The target was a CARD domain-containing protein from Mastacembelus armatus, and the sequence used may represent a single domain of it. Its site was a largely helical surface with flanking loops, and the binder was a nanobody (VHH) of 122 residues. All structures and binding outcomes described here came from prediction, and none was measured.

Target sequence: MYVFLILTDQTSWAQFVQDVSEQVLNQLLDSLLQQGVINQEEMESARAETRADRARAVIDTVRRKGTEASSVLIDSLCQLDPHVFQNLGPDVK

Starting nanobody sequence: QVQLQESGGGLVQAGGSLRLSCAASGSISLAVVSGWYRQAPGKEREFVATITNRGSINYADSVKGRFTISRDNAKNTVYLQMNSLKPEDTAVYYCAVLYLDPSHNNRPKLYWGQGTQVTVSS

A model of the two together, with the target as the first chain:
Amino acid sequence: MYVFLILTDQTSWAQFVQDVSEQVLNQLLDSLLQQGVINQEEMESARAETRADRARAVIDTVRRKGTEASSVLIDSLCQLDPHVFQNLGPDVK
Amino acid sequence: QVQLQESGGGLVQAGGSLRLSCAASGSISLAVVSGWYRQAPGKEREFVATITNRGSINYADSVKGRFTISRDNAKNTVYLQMNSLKPEDTAVYYCAVLYLDPSHNNRPKLYWGQGTQVTVSS
Repeated sequence: MYVFLILTDQTSWAQFVQDVSEQVLNQLLDSLLQQGVINQEEMESARAETRADRARAVIDTVRRKGTEASSVLIDSLCQLDPHVFQNLGPDVK
Repeated sequence: QVQLQESGGGLVQAGGSLRLSCAASGSISLAVVSGWYRQAPGKEREFVATITNRGSINYADSVKGRFTISRDNAKNTVYLQMNSLKPEDTAVYYCAVLYLDPSHNNRPKLYWGQGTQVTVSS
């Protein structure tokens, strides 16, 4: 139980990094810039990374900006790729 | 700790309707994503529907147009209205909610209910 909860917490963000496509990630960055969650410098820094590093950088930047920014990220992701949360967490069986 | 309790499952004939409820012990308005998943015997768990706290709604293609997800923040409850039910909708339905933990740098915390059985007969 305890170990399961810890892994689920870590796996949710790691699963996002693993599953997000290049196209969705770029559209997400555009949406976050348009909504004012990230600025132009943060956008340019993210675009210089490989796909996996870019996804990780986006997560880290948004998480540090607070809960509302993180809600915008998750909502934007749900609009752009509704299947990314299809396998949330471990098997509930 | 958040606890989720599903209800509203049961036996229904094809073409019928059911409404599932998921009562949360914490405020549902703080859940960034709430959703329903289902698992039929011998199959993997399947996404059914999600709703975000900002109003984005998604459905699996197999249920689109027949199922409706909603939430009632005053009752801390997430609903799944299931219309035009088919035998292939037979499964255990699970509620899930995703919270962000601000005391742990907005780390996501995912909670699951115990499940409620839905059986659709021919």

Residues were numbered sequentially along each chain, not by an antibody scheme. In the starting model, the nanobody's CDR2 lay against target Asp75, Cys78 and Gln79, and its CDR1 against target Ser71 and Ile74. CDR3 stretched from the target's Arg63 and Thr67 to its segment between Thr8 and Trp13, while framework aromatics met the target loop bearing Phe85, Gln86 and Leu88. Each round changed the incumbent, meaning the best nanobody up to that point.

In terms of predicted binding, the first round, Thr52Tyr in CDR2 with Leu110Gly in CDR3, was a large step backward from the starting design. Thr52 had hydrogen-bonded to target Asp75 and rested against Asp75 and Cys78, and Leu110 had touched target Thr8 and Leu88. The variant could not be placed reliably on the target. A bulky ring may have crowded the first spot, or glycine may have left the second empty, but the two effects could not be separated.

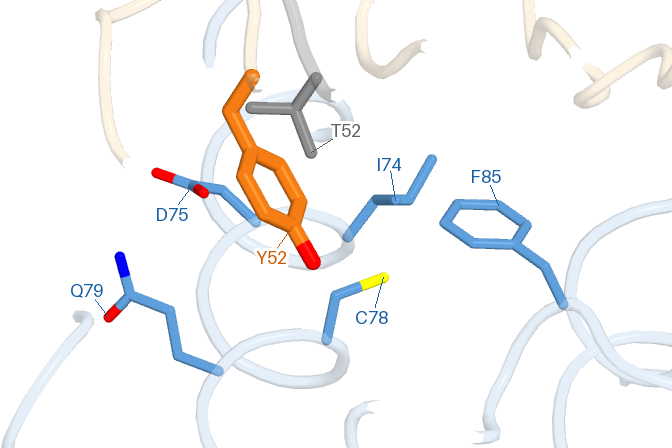
Thr52Tyr near target Asp75, Cys78 and Gln79, with the old side chain gray, the new one orange and target residues blue. These views use one predicted model apiece and draw its polar contacts as dashes; only those that persist from model to model count as bonds in the text.

Round 2 paired Asn53Ser in CDR2 with Asn105His in CDR3: essentially no change in predicted binding. Position 53 only grazed target Ser71 with either side chain. Position 105 kept its hydrogen bond to target Arg63, which was made through the binder's backbone and so did not require asparagine. Small gains elsewhere came with the loss of the bond from framework Tyr37 to the backbone of target Phe85, and the incumbent stayed.

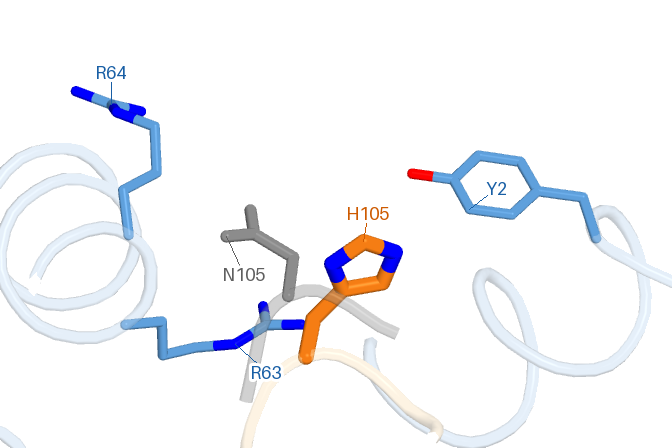
Asn105His beside target Arg63 and Arg64.

The model suggested that round 3, Thr52His with Arg54Asn, both in CDR2, left affinity far lower than before. Thr52 had bonded to target Asp75, and the long side chain of Arg54 had lain across target Val72 and Asp75. No dependable binding arrangement emerged for the variant. Both changes altered the surroundings of the same aspartate, and one removed a nearby positive charge, so either could have been responsible.

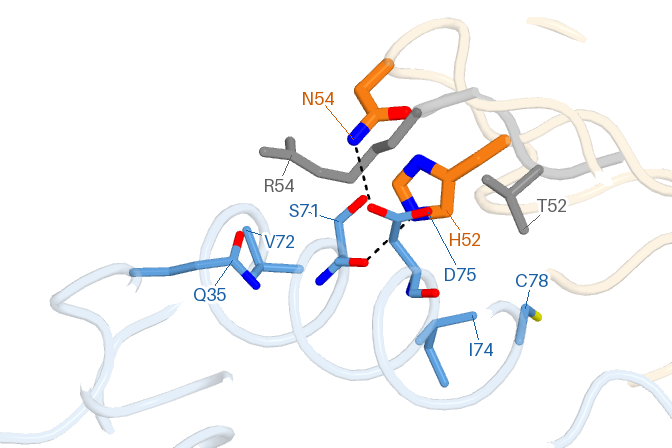
Thr52His and Arg54Asn with target Val72, Asp75 and Cys78.

In round 4, Asn53Ala with Asn105Met was predicted to be neither a gain nor a loss, and was not retained. Ala53 gave up the faint contact with target Ser71, while Met105 preserved the backbone hydrogen bond to target Arg63. Nearby, binder Asn106 picked up a bond to target Ser70, and Leu100 drew away from target Ile74. Since nonpolar residues served about as well as the asparagines, neither amide appeared important.

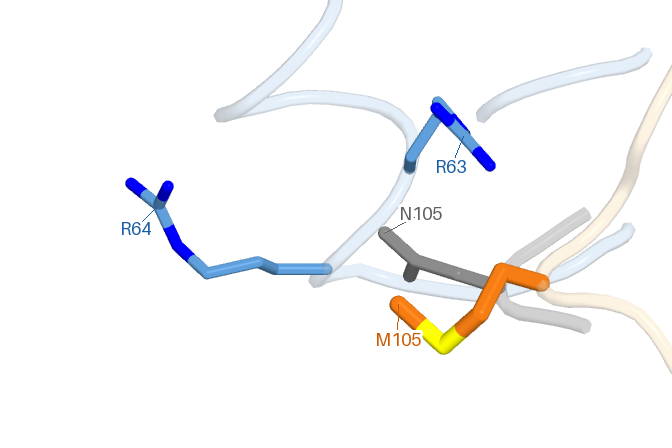
Asn105Met beside target Arg63 and Arg64.

Round 5 combined Asn105Gln and Asn106Arg in CDR3: a binder expected to be about as strong as the incumbent, which remained in place. Gln105 no longer bonded to target Arg63 and merely brushed it. Arg106 kept the hydrogen bond that asparagine had made to the Arg63 backbone, but exchanged bonding and packing with target Thr67 for contact with Gly66. The new contact may have offset some of those losses.

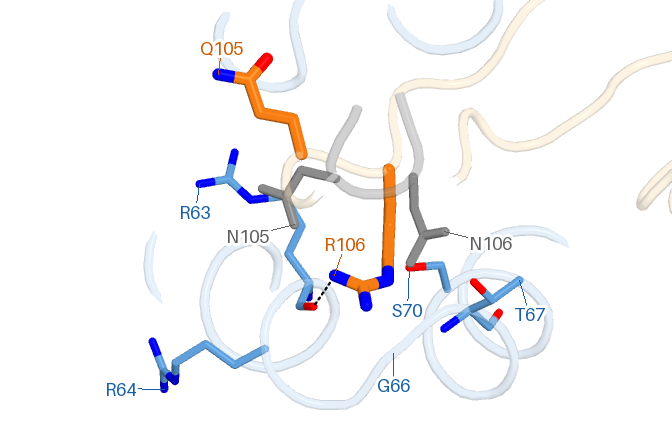
Asn105Gln and Asn106Arg along target Arg63, Gly66 and Thr67.

For round 6, the model suggested that Val33Ile in CDR1 left affinity about where it was. Valine had hardly reached target Ile74, whereas isoleucine, one carbon larger, settled against both Ile74 and Phe85. The added hydrophobic contact suited this patch chemically but brought no evident benefit, and the change was not kept.

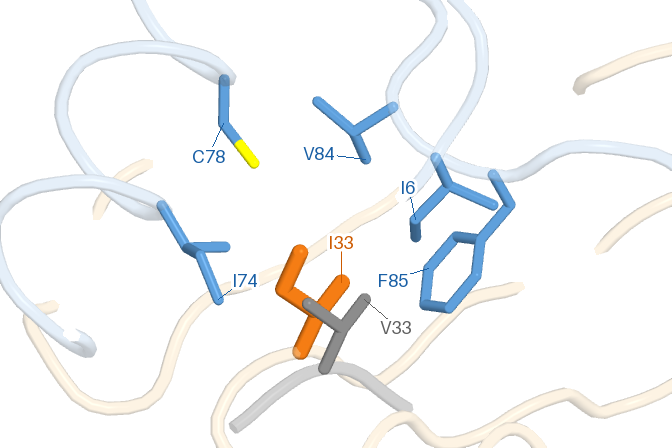
Val33Ile facing target Ile74 and Phe85.

In terms of computed binding, Pro102Ser in CDR3, round 7, came out level with the incumbent and was set aside. Proline had only skimmed target Thr67, and serine made no lasting contact. Binder Leu30 and Thr50 gained contacts with target Thr67 and Phe85, respectively, while Asn105 lost its bond to target Arg63. The loop seemed able to do without the rigidity of proline here.

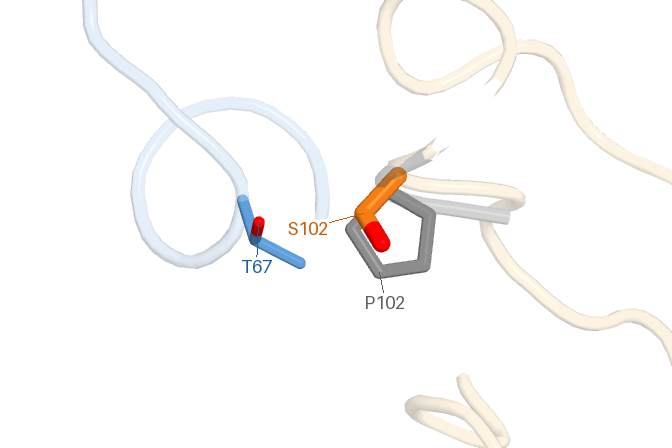
Pro102Ser near target Thr67.

Round 8 introduced Leu100Ala and Leu110Phe in CDR3: a worse binder by prediction. Leu100 had covered target Thr67, Ser70 and Ile74, and Leu110 had met target Thr8 and Leu88. The variant's position on the target was too uncertain to assign contacts. Alanine probably left part of the helix uncovered, and a rigid phenyl ring may have fitted poorly, although neither change was tested alone.

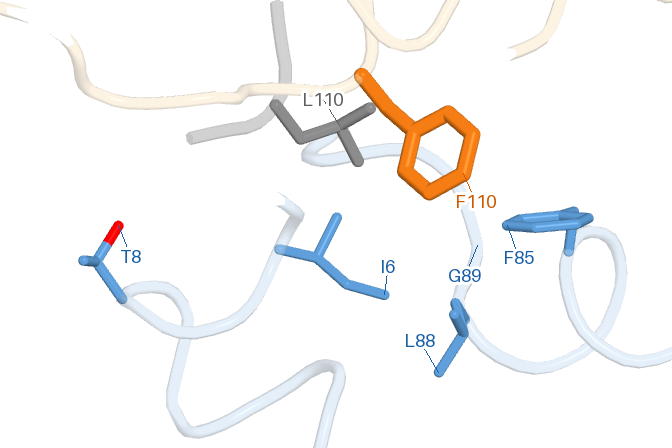
Leu110Phe near target Thr8, Phe85 and Leu88.

The model indicated that round 9, Thr52Asn in CDR2 with Pro108Arg in CDR3, left affinity much lower than before. The changes replaced the threonine bonded to target Asp75 and the proline resting on target Ser12 and Trp13, and no trustworthy complex resulted. Asparagine can donate hydrogen bonds but differs from threonine in shape, while arginine brought charge to a partly aromatic surface. Either mismatch might have accounted for the loss.

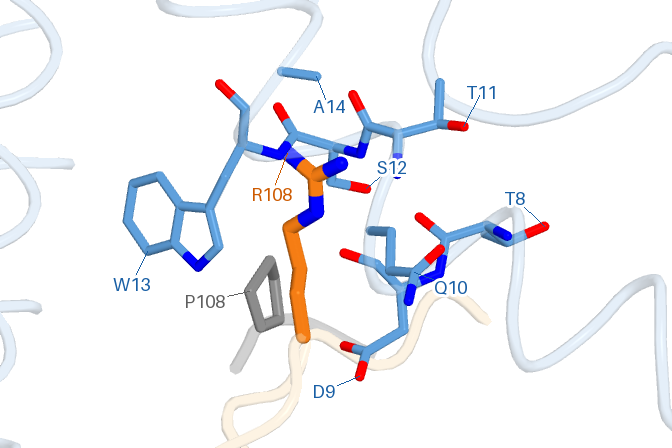
Pro108Arg, with the variant laid onto the earlier design's pose, near target Thr11, Ser12 and Trp13.

In terms of predicted binding, Asn106Gln in CDR3, round 10, was a large improvement over the incumbent. Asparagine had hydrogen-bonded to target Thr67 and the backbone of Arg63, but had packed only against Thr67. Glutamine gave up the backbone bond, kept the bond to Thr67, and lay along Arg63, Gly66, Thr67 and Ser70. Its extra methylene apparently let a neutral amide cover more of the helix while retaining a polar partner. Binder Arg107 ceased to pack against target Asp9, which did not prevent the gain. This variant became the incumbent.

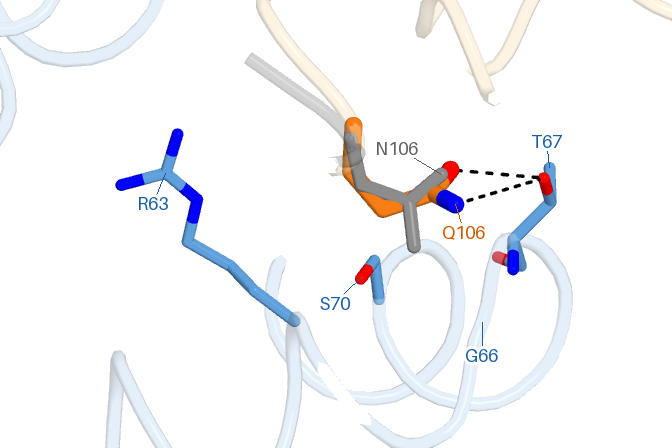
Asn106Gln against target Arg63, Gly66, Thr67 and Ser70.

Round 11 made the single change Arg54Gly in CDR2: a weaker predicted binder. Arginine had spanned target Val72 and Asp75, whereas glycine scarcely touched Asp75. A new backbone hydrogen bond from binder Ser56 to that aspartate did not make up the difference. The result suggested that a long, positively charged side chain was useful on this acidic part of the target, though glycine may also have loosened the loop.

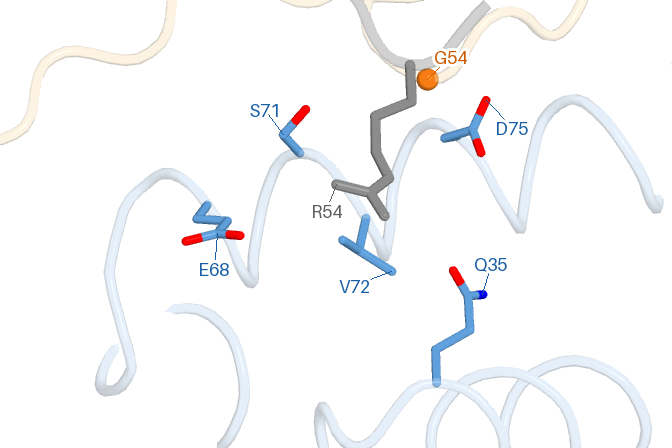
Arg54Gly near target Glu68, Val72 and Asp75.

In round 12, the model suggested that Val33Leu in CDR1 left affinity roughly unchanged, so valine stayed. In this incumbent Val33 already contacted target Phe85, and leucine did the same. Elsewhere, binder Trp112 gained target Gly89 as a neighbor and Leu110 lost target Thr8. As with isoleucine, a somewhat larger aliphatic residue was accommodated without advantage.

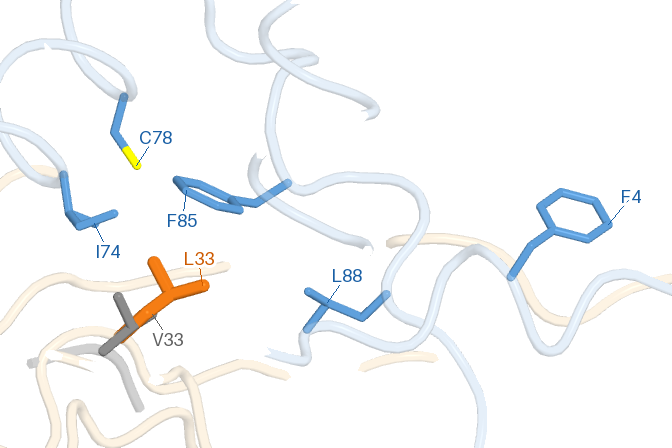
Val33Leu near target Ile74 and Phe85.

Round 13, Leu100Ile with Gln106Asn in CDR3, was a step backward in computed binding. Ile100 kept leucine's contacts with target Ser70 and Ile74 and added Thr67. Asn106 bonded to the backbone of target Arg63 and still touched Arg63 and Gly66, but lost glutamine's hold on Thr67 and Ser70. Because this reversed the change isolated in round 10, the shorter amide was the likelier cause, and the effect of isoleucine remained unresolved.

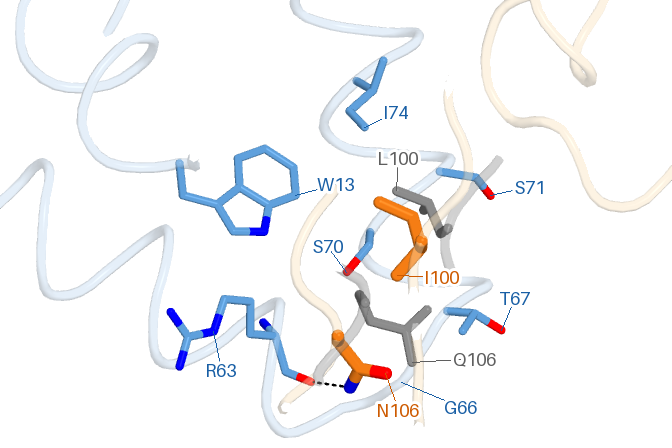
Leu100Ile and Gln106Asn with target Arg63, Thr67, Ser70 and Ile74.

Round 14 tested Pro108His in CDR3: a poorer binder in the model. Proline had been only lightly in touch with target Trp13 in this incumbent. Histidine instead contacted target Leu7 and hydrogen-bonded to its backbone. At the same time, binder Asn105 lost its bond and packing with target Arg63, and Gln106 lost target Ser70. The new bond therefore seemed to come at the cost of the neighboring residues' fit on the helix.

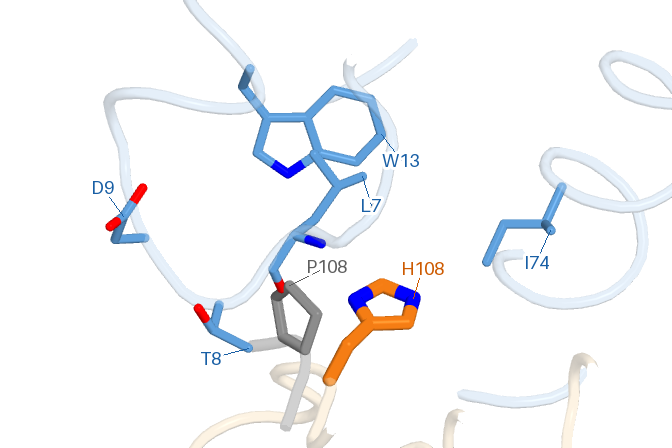
Pro108His near target Leu7 and Trp13.

According to the model, round 15, Asn105Gly with Leu110Ser in CDR3, left affinity lower than before. Gly105 maintained the backbone bond to target Arg63 but had no side chain to rest against it. Ser110 lost leucine's contacts with target Thr8 and Leu88 and came only marginally near Asp9. Since position 105 had tolerated other residues, the loss of hydrophobic packing at 110 was a plausible cause, but added flexibility from glycine could not be excluded.

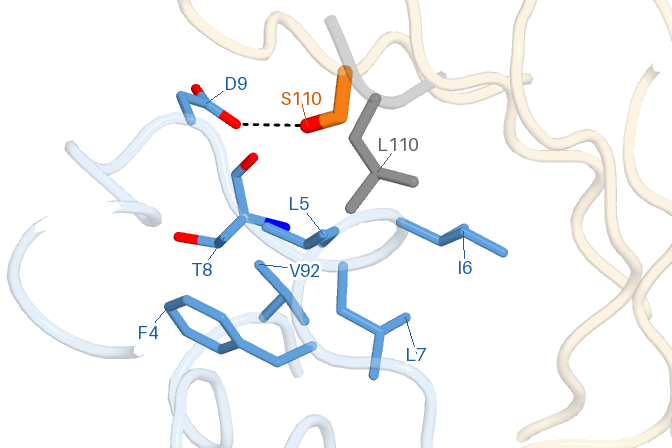
Leu110Ser near target Thr8 and Asp9.

In terms of predicted binding, round 16, Asn53Asp in CDR2 with Leu98Phe in CDR3, fell far behind the incumbent. Asn53 had been at the fringe of target Ser71, and Leu98 had leaned on target Leu7. The variant found no well-defined placement. Aspartate put a negative charge into the loop facing target Asp75, and phenylalanine may have overfilled the space occupied by leucine. Both explanations remained conjectural.

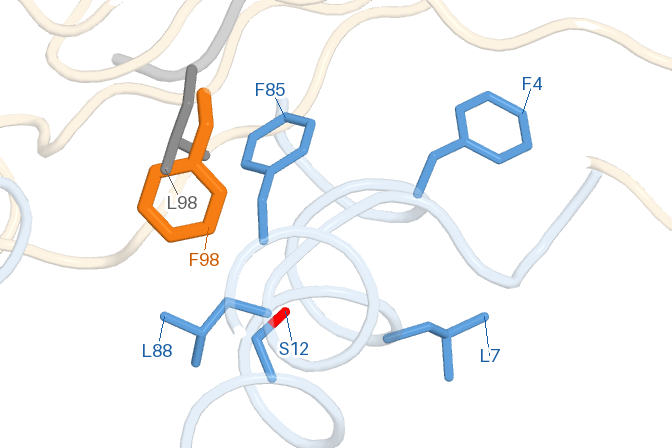
Leu98Phe among target Leu7, Phe85 and Leu88.

Round 17 joined Arg107Ala and Pro108Leu in CDR3: a better binder by prediction. Arg107 had no persistent target contact in the incumbent, and alanine lightly touched target Trp13 and Arg63. Where proline had just reached Trp13, Leu108 nestled against target Thr11, Ser12 and Trp13. Binder Leu100 also gained target Ser71, while Leu110 lost target Thr8. An aliphatic side chain against the tryptophan was a reasonable source of the gain, but removing the arginine may have helped too. Both changes were carried forward.

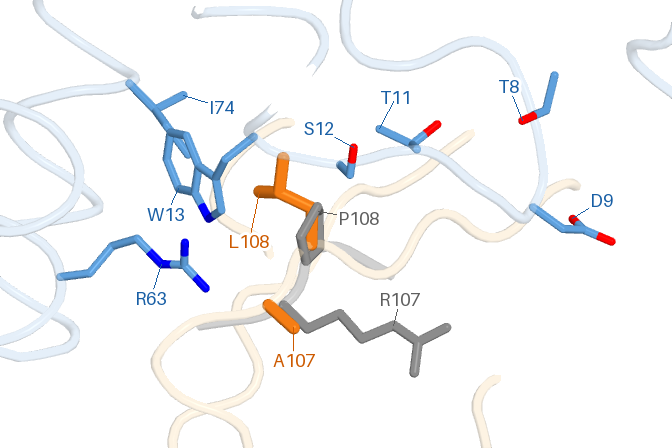
Arg107Ala and Pro108Leu with target Thr11, Ser12, Trp13 and Arg63.

The model suggested that Thr52Arg in CDR2, round 18, left affinity far lower than before. Arginine replaced threonine's hydrogen bond to target Asp75 with a salt bridge and contacted Asp75, Cys78 and Gln79. However, the nanobody shifted on the target: framework Tyr37 lost target Leu88 and its bond to the Phe85 backbone, and framework Phe47 moved from target Gln86 to Pro82 and His83. The favorable charge pairing apparently could not repay the cost of fitting so long a side chain.

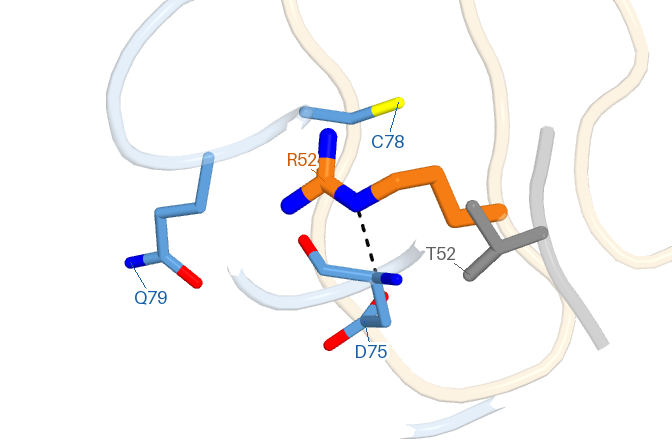
Thr52Arg against target Asp75, Cys78 and Gln79.

In round 19, Thr52Leu in CDR2 was a large step backward in predicted binding. Leucine still packed against target Asp75 and Cys78 but could not form threonine's hydrogen bond. The nanobody again moved, and binder Ser56 lost its own bond to Asp75, while Tyr37 parted from target Leu88 and Leu100 from target Thr67. Placing a larger, nonpolar group against a carboxylate probably disturbed both the local bonding and the overall fit.

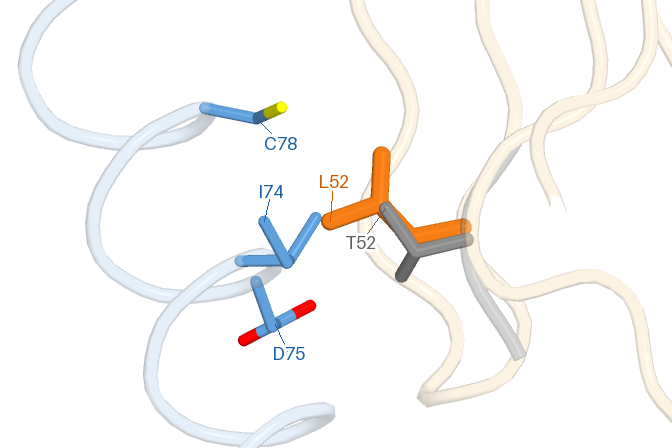
Thr52Leu near target Ile74, Asp75 and Cys78.

The best design overall was the incumbent from round 17, carrying Asn106Gln, Arg107Ala and Pro108Leu. It was predicted to bind far better than the starting nanobody, although confidence in its modelled interface was only moderate.

Final nanobody sequence: QVQLQESGGGLVQAGGSLRLSCAASGSISLAVVSGWYRQAPGKEREFVATITNRGSINYADSVKGRFTISRDNAKNTVYLQMNSLKPEDTAVYYCAVLYLDPSHNQALKLYWGQGTQVTVSS

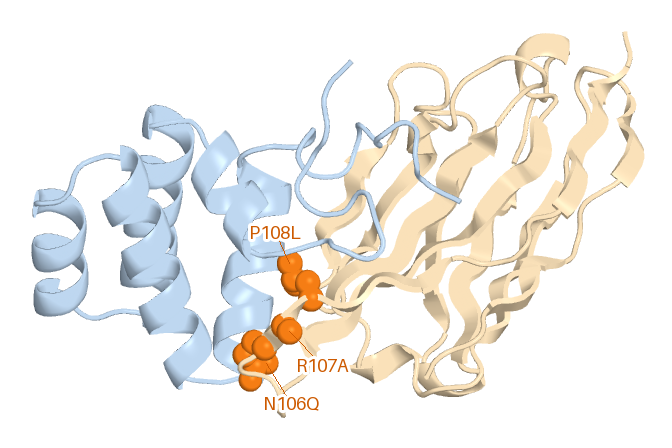
The whole final complex, with the target pale blue, the binder pale orange and side chains that differ from the start shown as orange spheres.

Taken together, the predictions favored a compact, hydroxyl-bearing threonine at binder position 52, against target Asp75 and Cys78. Every variant that replaced it fared far worse, although only arginine and leucine were tested alone. Around it in the final model, binder Ser56 bonded to target Asp75 and Gln79, and Arg54 covered target Val72 and Asp75 while forming a salt bridge with Glu68. In CDR3, the predictions favored glutamine at 106, long enough to lie along the target helix and bond to Thr67, and alanine at 107 together with leucine at 108 beside target Trp13. Binder Tyr37, Phe47 and Trp112 supplied aromatic contacts to the target loop around Gln86 and Leu88.

Binder positions 33, 53, 102 and 105 accepted several of the changes tried, without predicted benefit. The leucines at 98, 100 and 110 appeared worth keeping, though that evidence came entirely from paired changes. The predictions disfavored enlarging position 52, removing the side chain at 54, shortening the amide at 106 and placing histidine at 108. A new salt bridge or hydrogen bond was not enough when it came with the loss of established contacts elsewhere on this target.